# A helical minibinder against an allene oxide cyclase barrel-like domain

Let's begin with a phenylalanine. It sits on a strand of our target, an allene oxide cyclase barrel-like domain-containing protein from Euzebyales, and offers an aromatic ring among aliphatic and charged neighbours.

Here is the target: MAMAGHGGESRGQLLIVRTRGVRDAFVDVGQRGESPGDFILFEETVRDRNGGRVIGRDSVRGELALRTFTIEGTIQIFRKGKIRVASTVFGQRDNAYAVTGGTGAYKGVGGELSVFDLAGGDTLLVFDLVR

And here is our starting binder, 68 residues long: GEGMVIFEGVPVSPEVYALLYPYRNEPVEAAIERLERELQASRDDPERRRQLKEALAALHNVEARRAQ

Folding the sequences together gives this model.
């Protein structure tokens, strides 16, 4: 029979990592300067939460739309698997991305990624993963 | 800067200081570990989880600035 309400969600797994930029490229499409359709590509190392040991890598594409910015990317954790993320950014404080799937140890995951810029240029990624 | 408060040797905004106030009397590493445990324990409280994630990022940022 139907269960009482709270706690009916899938079990969560917290994964916290840092990323550090390795290379990036801005591709100016059409009109010079920032215009819709332009995109940025960047690749990063994925490191433990303290920013030390490299434990993976990511590849990210961000595209300028009319009034928004779309982002998609894949985070690989070496010897474990990959996590896919995507979102449209609607504002300056909009730092939550959907986890749209994964491979290997992350097969079947969904959930949310929260992204925080750190001093010195690293980024903190807080994955709230669910199955 | 203007209106900044010192948290464990690092200037932070008053809003960030208020967020970190519960952790003022412990080393940053211990605070981070405690926060992660609280995140794992708060699965059904979205607003608390948001605040804990912000505090976690703020503590990591304090740590990063100290290393500079």
């Amino acid at each position: 029979m139907a269960m009482a309400g709270h706690g009916g969600e899938s079990r969560g797994q917290l994964l916290i990592v840092r990323t550090r930029g390795v290379r990036d490229a801005f591709v100016d499409v059409g009109q010079r300067g920032e215009s819709p359709g332009d995109f940025i590509l960047f690749e990063e190392t994925v490191r433990d939460r303290n920013g030390g040991r490299v434990i993976g890598r990511d590849s990210v594409r961000g595209e300028l739309a009319l009034r928004t910015f779309t982002i998609e990317g894949t985070i690989q954790i070496f010897r474990k698997g990959k996590i896919r993320v995507a979102s449209t950014v609607f504002g300056q404080r909009d730092n939550a991305y959907a986890v749209t799937g994964g491979t290997g140890a992350y097969k079947g995951v969904g959930g949310e990624l929260s992204v925080f810029d750190l001093a010195g240029g690293d980024t903190l990624l807080v994955f709230d993963l669910v199955r | 800067g203007e209106g900044m408060v010192i948290f464990e040797g690092v200037p932070v905004s008053p809003e960030v200081y208020a967020l970190l106030y519960p952790y003022r009397n412990e080393p940053v590493e211990a605070a981070i570990e405690r926060l992660e445990r609280e995140l794992q324990a708060s699965r059904d409280d979205p607003e608390r989880r948001r605040q804990l994630k912000e505090a976690l990022a703020a503590l990591h940022n304090v740590e990063a600035r100290r290393a500079q």

Every structure here is predicted, and every shift in binding is calculated rather than measured.

The binder initially makes contact through two helices. From helix 2, Leu39 and Gln40 rest on target Leu14, while Glu36 meets target Ile16 and pairs with target Arg49. From helix 3, Lys53 and the binder's own Arg49 pair with target Asp128, and Ala57 lies against that phenylalanine, Phe116. The helix then runs on toward the target loop containing Ala119.

We compare each mutant with its parent, the best design so far. Changes are always in the binder.

## Phe116 and the neighbouring loop

Our first mutant combines Asp44Asn, in a loop with no stable target contact, and Ala57Leu, against target Phe116. Computed binding goes down sharply. Leucine still meets the ring, but binder Lys53 leaves target Val126 and hydrogen-bonds to target Ser114. Extra bulk may shift the helix, though we can't separate the two changes.

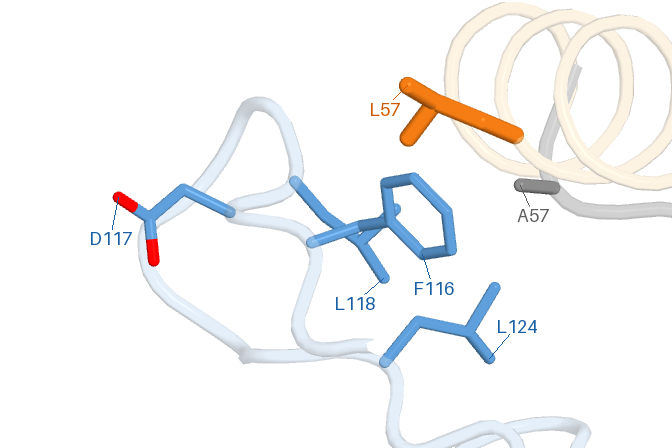
Ala57Leu beside target Phe116 and Leu124, with the old side chain gray, the new one orange and target residues blue. The close-ups each come from a single predicted structure, whose polar contacts are dashed; some don't hold up in repeat predictions, and the text doesn't count them.

Now take Ala57Arg alone, replacing the same methyl group against target Phe116. The mutant underperforms in silico. Arginine keeps that contact, while binder Arg65 comes away from target Ala119. Perhaps the helix lies too close to the strand to accommodate a long side chain comfortably.

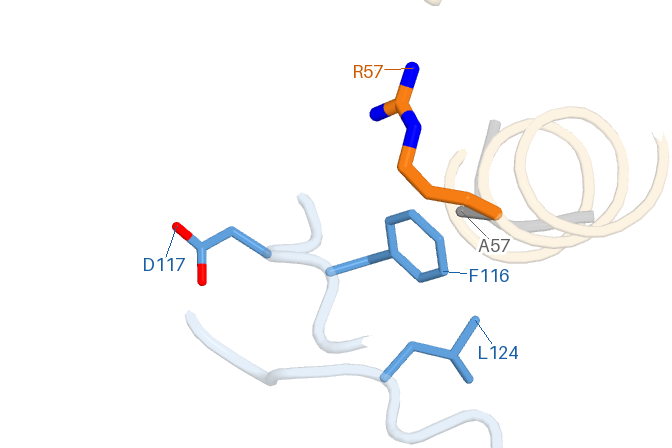
Ala57Arg near target Phe116, Asp117 and Leu124.

Next, Ala57Leu at the ring comes with Asn61Trp, one turn along. Asn61 rests on target Leu118 and hydrogen-bonds to the backbone of target Ala119. This pair is strongly disfavored by the calculation. The model cannot place the binder reliably, so we have no new contacts to read. Crowding from two enlarged side chains is one possibility.

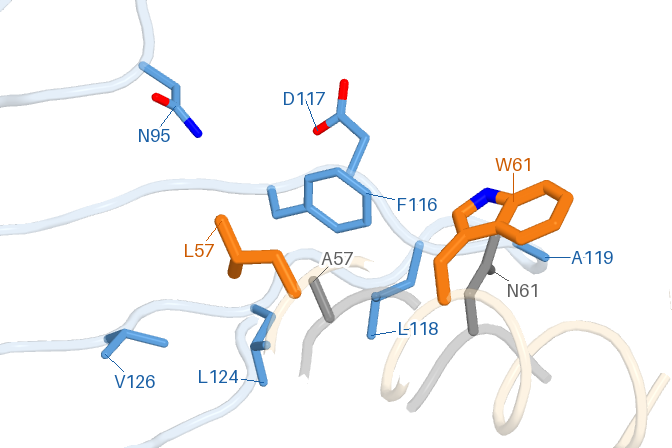
Ala57Leu and Asn61Trp, with target Phe116, Leu118 and Ala119.

What about Arg65Lys? This arginine, late in helix 3, leans on target Ala119. By the model, the mutant is far more likely to bind, and it becomes the parent. Lysine only grazes that alanine. Elsewhere, binder Leu56 gains target Val126, binder Lys53 leaves target Phe116 and Val126, and binder Glu63 loses its salt bridge to target Arg18. A slimmer side chain may let the helix settle differently, but the contacts don't readily explain so large a gain.

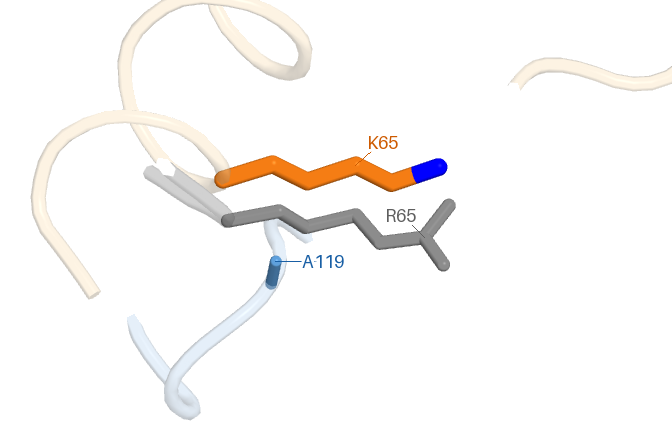
Arg65Lys next to target Ala119.

Next door, Ala64Gly removes a methyl group that just brushes target Arg18, Leu118 and Ala119. The mutant is far inferior by the score. Glycine holds no lasting contact, binder Leu56 loses target Val126, and binder Lys53 loses a salt bridge to target Glu112 while regaining its earlier packing. Glycine's flexibility probably makes the helix less stable.

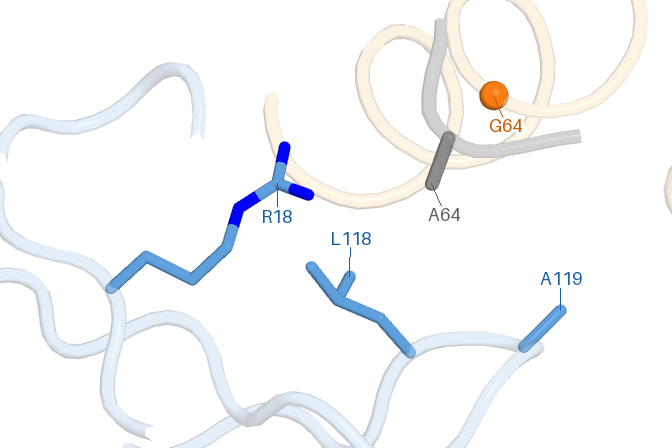
Ala64Gly among target Arg18, Leu118 and Ala119.

Now consider Glu54Asp, Asn61Val and Gln68Asp together. Glu54 skims target Phe116, Asn61 bonds to the backbone of target Ala119, and Gln68, in the binder's tail, skims target Ala119 and Gly120. Computed binding drops steeply. Valine keeps the packing on target Leu118, but its side chain cannot hydrogen-bond. Asp54 makes only glancing contacts, and Asp68 none that last. The missing bond is a plausible cause, though valine and aspartate are also poor helix formers.

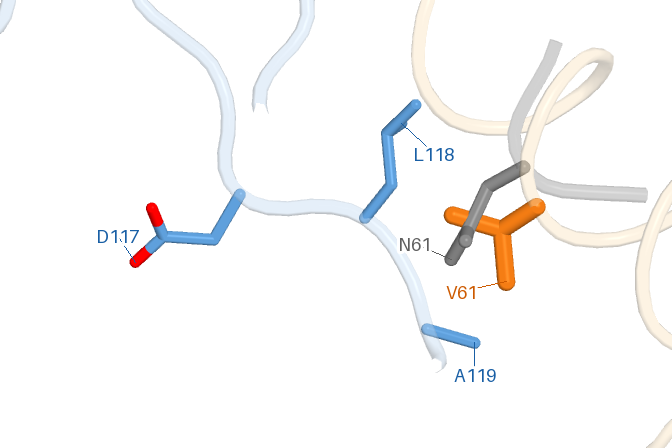
Asn61Val facing target Asp117, Leu118 and Ala119.

Asn61Lys changes only the amide that meets target Leu118 and Ala119. The calculation heavily disfavors it. Lysine scarcely reaches target Asp117 and Leu118, and the backbone hydrogen bond disappears. A positive charge near an aspartate seems a poor substitute for a well-placed amide.

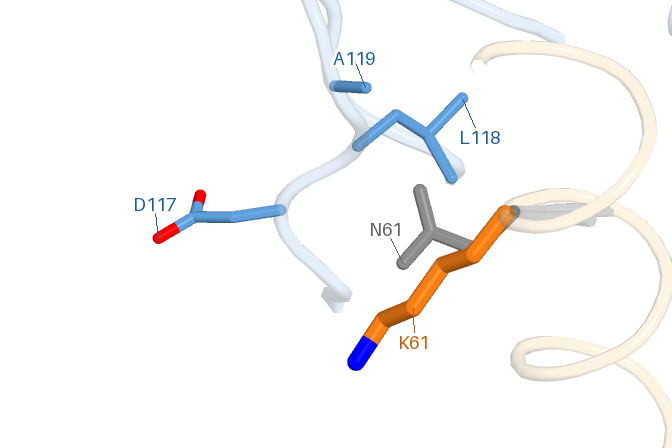
Asn61Lys alongside target Asp117, Leu118 and Ala119.

Ala64Ile puts a branched side chain where alanine lightly touches target Arg18, Leu118 and Ala119. Computed binding is essentially unchanged, so we keep alanine. Isoleucine does sit more fully against those residues, but contacts elsewhere are traded, and binder Lys53 loses its bridge to target Glu112. The gains and losses may cancel.

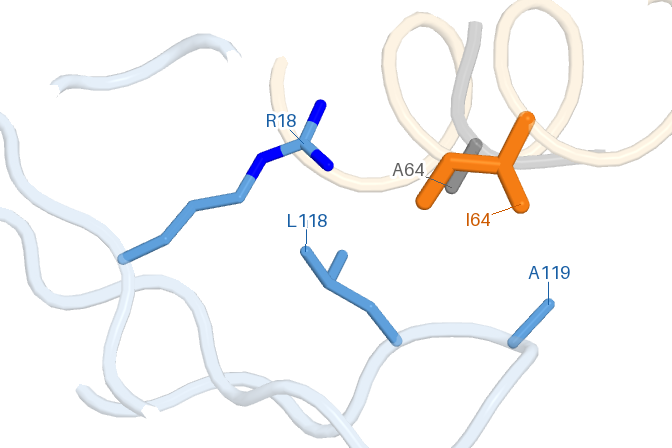
Ala64Ile with target Arg18, Leu118 and Ala119.

Asn61Gln lengthens the amide at target Leu118 and Ala119 by one carbon. This mutant is less likely to bind, by the model. Yet glutamine retains both the packing and the backbone bond, and adds packing on target Ala119. The contacts don't explain the loss; ordering a more flexible side chain might carry a cost.

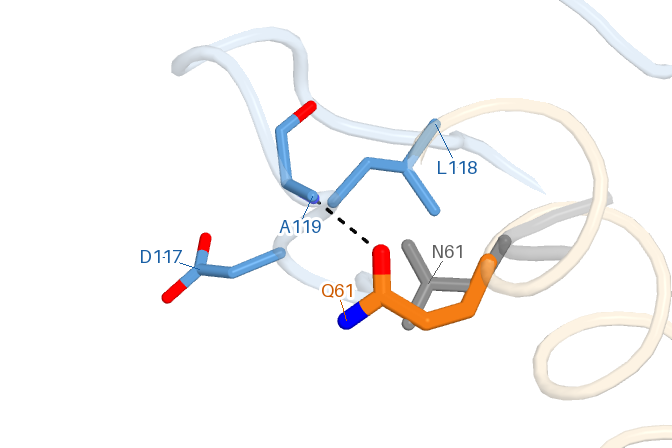
Asn61Gln near target Asp117, Leu118 and Ala119.

## The strand face and its charged borders

We turn to Arg43Glu, Arg49Lys and Glu54Gln. In the parent, loop residue Arg43 brushes target Ser10, Arg11 and Gly12, binder Arg49 pairs with target Asp128, and Glu54 grazes target Phe116. The mutant performs about equally in silico, and the parent stays. Glu43 has no stable contact, Lys49 preserves the salt bridge, and Gln54 settles on the ring. Apparently either positive side chain can serve at binder position 49.

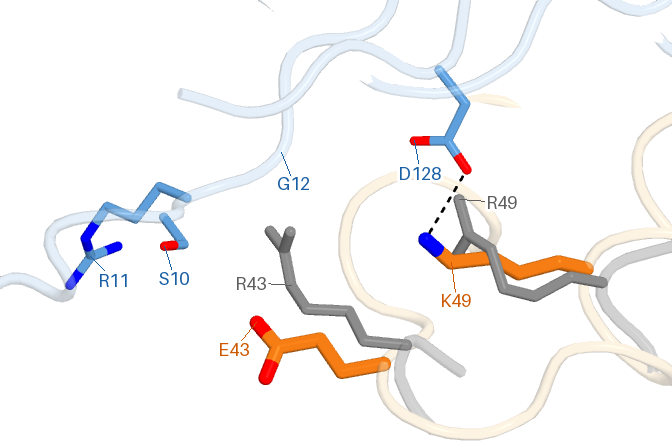
Arg43Glu and Arg49Lys, with target Ser10, Arg11, Gly12 and Asp128.

The next mutant pairs Leu35Ile, in helix 2 without persistent target contact, with His60Tyr, where histidine lies against target Arg49 and Leu124. It outperforms the parent in silico, and both changes carry forward. Tyrosine keeps those contacts, reaches target Ile16 and hydrogen-bonds to target Arg49. Binder Asn61 adds a backbone bond to target Asp117, and binder Lys53 and Glu54 settle against target Phe116. Since Ile35 still makes no lasting contact, the larger ring is the likelier contributor, though it isn't tested alone.

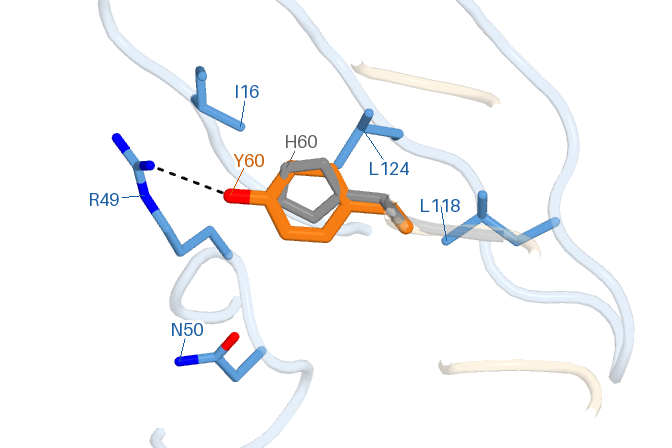
His60Tyr among target Ile16, Arg49 and Leu124.

Now we have Lys53Glu with Ala57Glu. Both original residues touch target Phe116, and the lysine also bridges target Glu112 and Asp128. The model finds this mutant much less likely to bind and gives it no dependable placement. Repulsion is the natural inference, since we are presenting extra negative charge to an acidic patch.

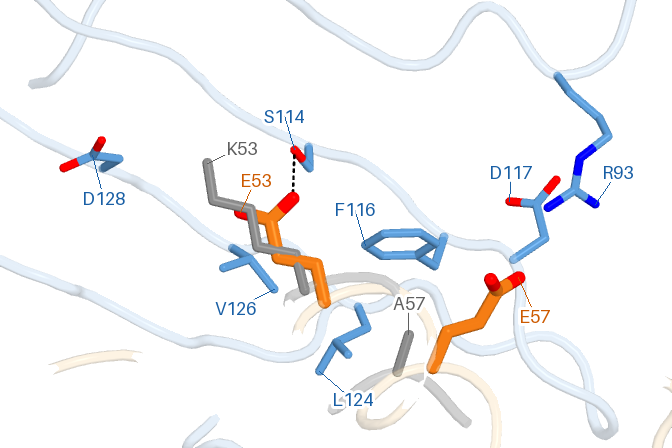
Lys53Glu and Ala57Glu, with target Phe116, Val126 and Asp128.

Try Leu56Phe, Ala64Met and Gln68Phe. In this parent, Leu56 sits on target Ile16, while Ala64 and Gln68 meet target Ala119. The mutant underperforms by a wide margin in silico. Phe56 touches target Ile16 and Val126, Met64 keeps its contact, and Phe68 finds no stable partner. Binder Tyr60 loses target Ile16, and binder Asn61 loses its bond to target Asp117. The ring at 56 may displace the one at 60, although any of the changes could contribute.

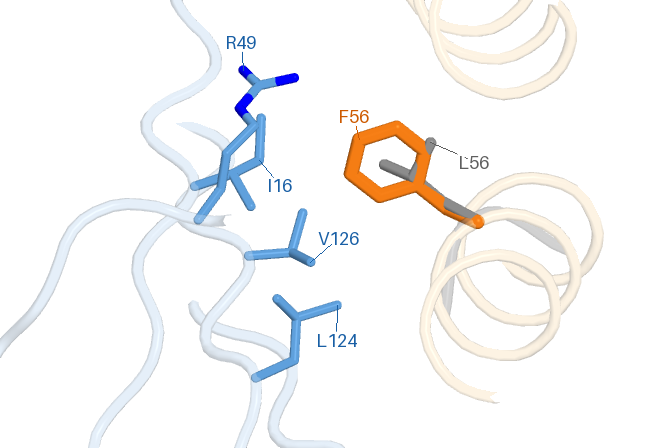
Leu56Phe beside target Ile16, Leu124 and Val126.

Leu56Arg and Tyr60Lys replace two residues that share target Ile16, with the tyrosine also engaging target Arg49 and Leu124. Computed binding falls a long way, and no trustworthy bound arrangement emerges. These changes would put charges on a hydrophobic patch beside a target arginine, so we can suspect both repulsion and the cost of stripping away water.

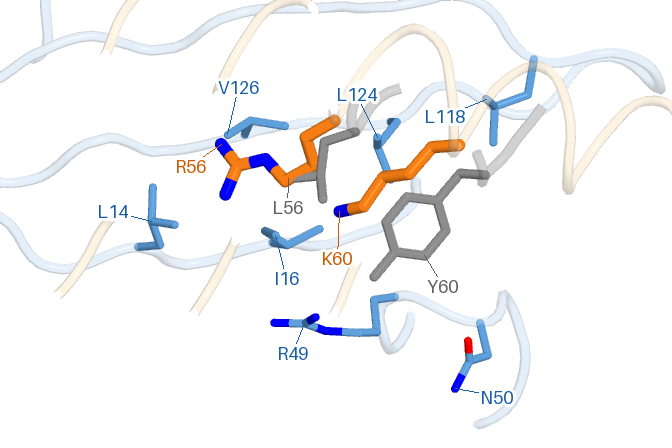
Leu56Arg and Tyr60Lys laid onto the parent's pose, near target Ile16, Arg49 and Leu124.

Next come Gln40Leu, Tyr60Phe and Asn61Gln. Gln40 has no consistent contact in this parent. Tyr60 covers target Ile16, Arg49 and Leu124, and Asn61 bonds to the target backbone at Asp117 and Ala119. The mutant is superior by the score and becomes our parent.

Leu40 now lies against target Gln13 and Leu14. Phe60 keeps the ring's packing without the hydroxyl's hydrogen bond, and Gln61 keeps the backbone bonds. Hydrophobic contact from helix 2 may supply the gain. Remember that Asn61Gln alone lowers computed binding in an earlier parent, so here it may simply be carried along.

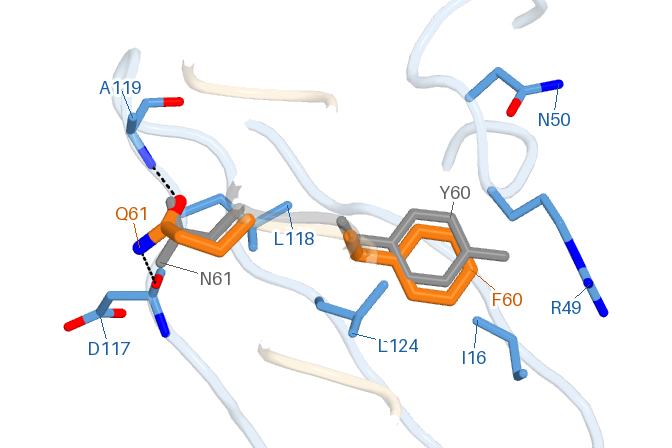
Tyr60Phe and Asn61Gln, with target Ile16, Arg49, Asp117 and Ala119.

## The loops around the end of helix 3

Lys65Asn replaces a side chain that only brushes target Ala119. The calculation disfavors it. Asparagine's contact is similarly faint, but binder Gln61 loses its bond to target Asp117, and binder Gln68 leaves target Ala119. Position 65 seems to act through its neighbours, perhaps here because asparagine supports a helix less well.

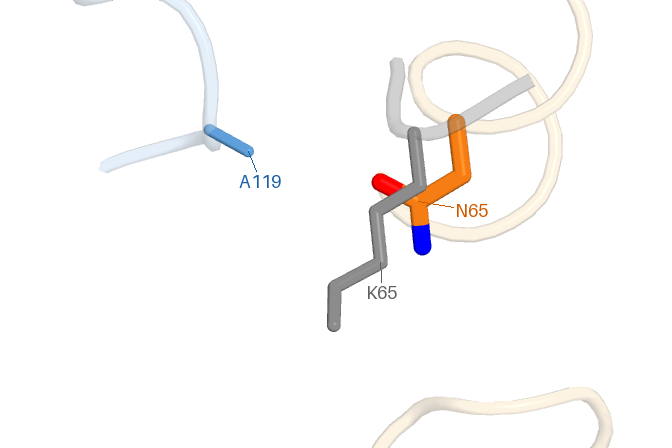
Lys65Asn beside target Ala119.

Now combine Leu39Met, Gln61Glu and Glu63Arg. Leu39 rests on target Leu14, Gln61 bonds to target Asp117 and Ala119, and Glu63 has no regular partner. Computed binding goes down markedly. Met39 keeps its contact and Arg63 hydrogen-bonds to target Asn50, but Glu61 retains only the Ala119 backbone bond. Replacing an amide donor with a negative charge near target Asp117 may be the trouble, though this mutant doesn't isolate it.

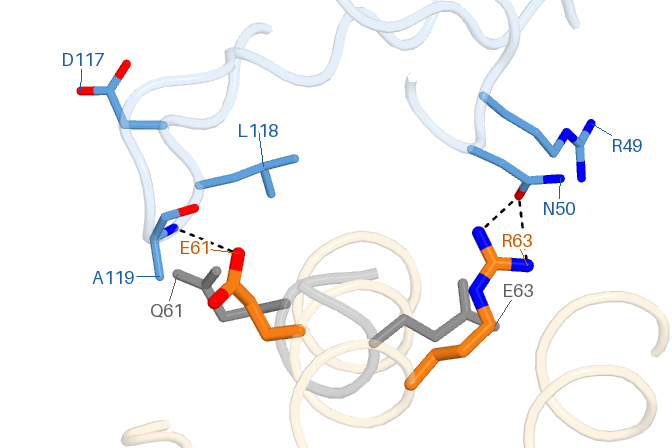
Gln61Glu and Glu63Arg near target Asn50, Asp117 and Ala119.

Consider Lys53Arg, Phe60Tyr and Ala64Arg. Lys53 bridges target Glu112 and Asp128, Phe60 covers target Ile16, Arg49 and Leu124, and Ala64 meets target Ala119. This mutant is greatly inferior by the score. Arg53 keeps the salt bridges, and Tyr60 restores the hydrogen bond to target Arg49. Arg64 bonds to the backbone of target Ala119 but lies close to target Arg18, while binder Leu56, Gln61 and Gln68 all lose contacts. Repulsion between those arginines plausibly outweighs the added bonds, although the other changes may share the blame.

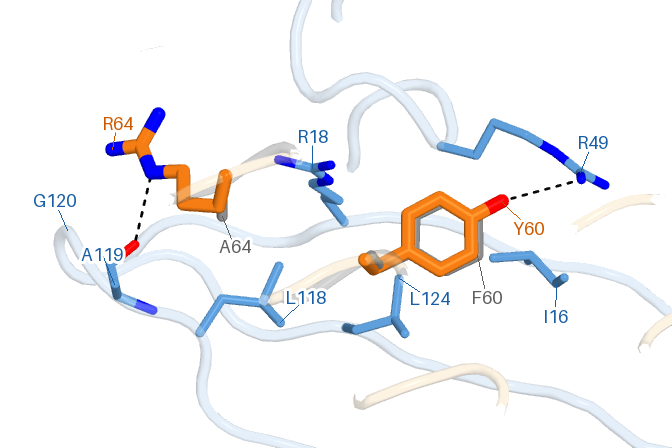
Phe60Tyr and Ala64Arg, with target Arg18, Arg49 and Ala119.

## The whole interface

The best design carries Leu35Ile, Gln40Leu, His60Phe, Asn61Gln and Arg65Lys. By the model, it is far more likely to bind than the start, and its interface is predicted with confidence.

Its sequence is: GEGMVIFEGVPVSPEVYALLYPYRNEPVEAAIERIERELLASRDDPERRRQLKEALAALFQVEAKRAQ

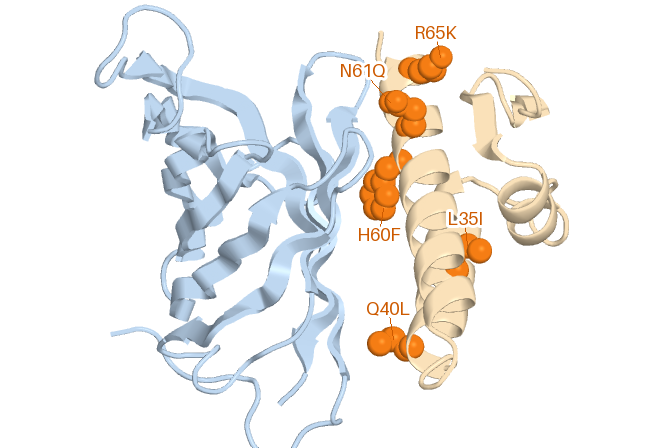
The final complex, with the target pale blue, the binder pale orange and side chains that differ from the start as orange spheres.

So what does this target want? Along the strands, the predictions favor hydrophobic cover: binder leucines at 39 and 40 over target Leu14, another at 56 over target Ile16 and Val126, and a small alanine at 57 against target Phe116. At binder position 60, they favor phenylalanine or tyrosine across target Ile16, Arg49 and Leu124.

Around that core, they favor complementary charges, with binder Glu36 facing target Arg49 and positive residues at binder positions 49 and 53 facing the target's acidic patch. Near the loop, the preferred binder has a neutral amide at 61 to bond with the target backbone, alanine or isoleucine at 64, and lysine at 65.

The calculations argue against bulk at binder position 57, glycine at 64 and giving up the amide at 61. With less certainty, because the changes come in groups, they also warn against an acid at 53, positive charges at 56 and 60, and an arginine at 64 beside target Arg18.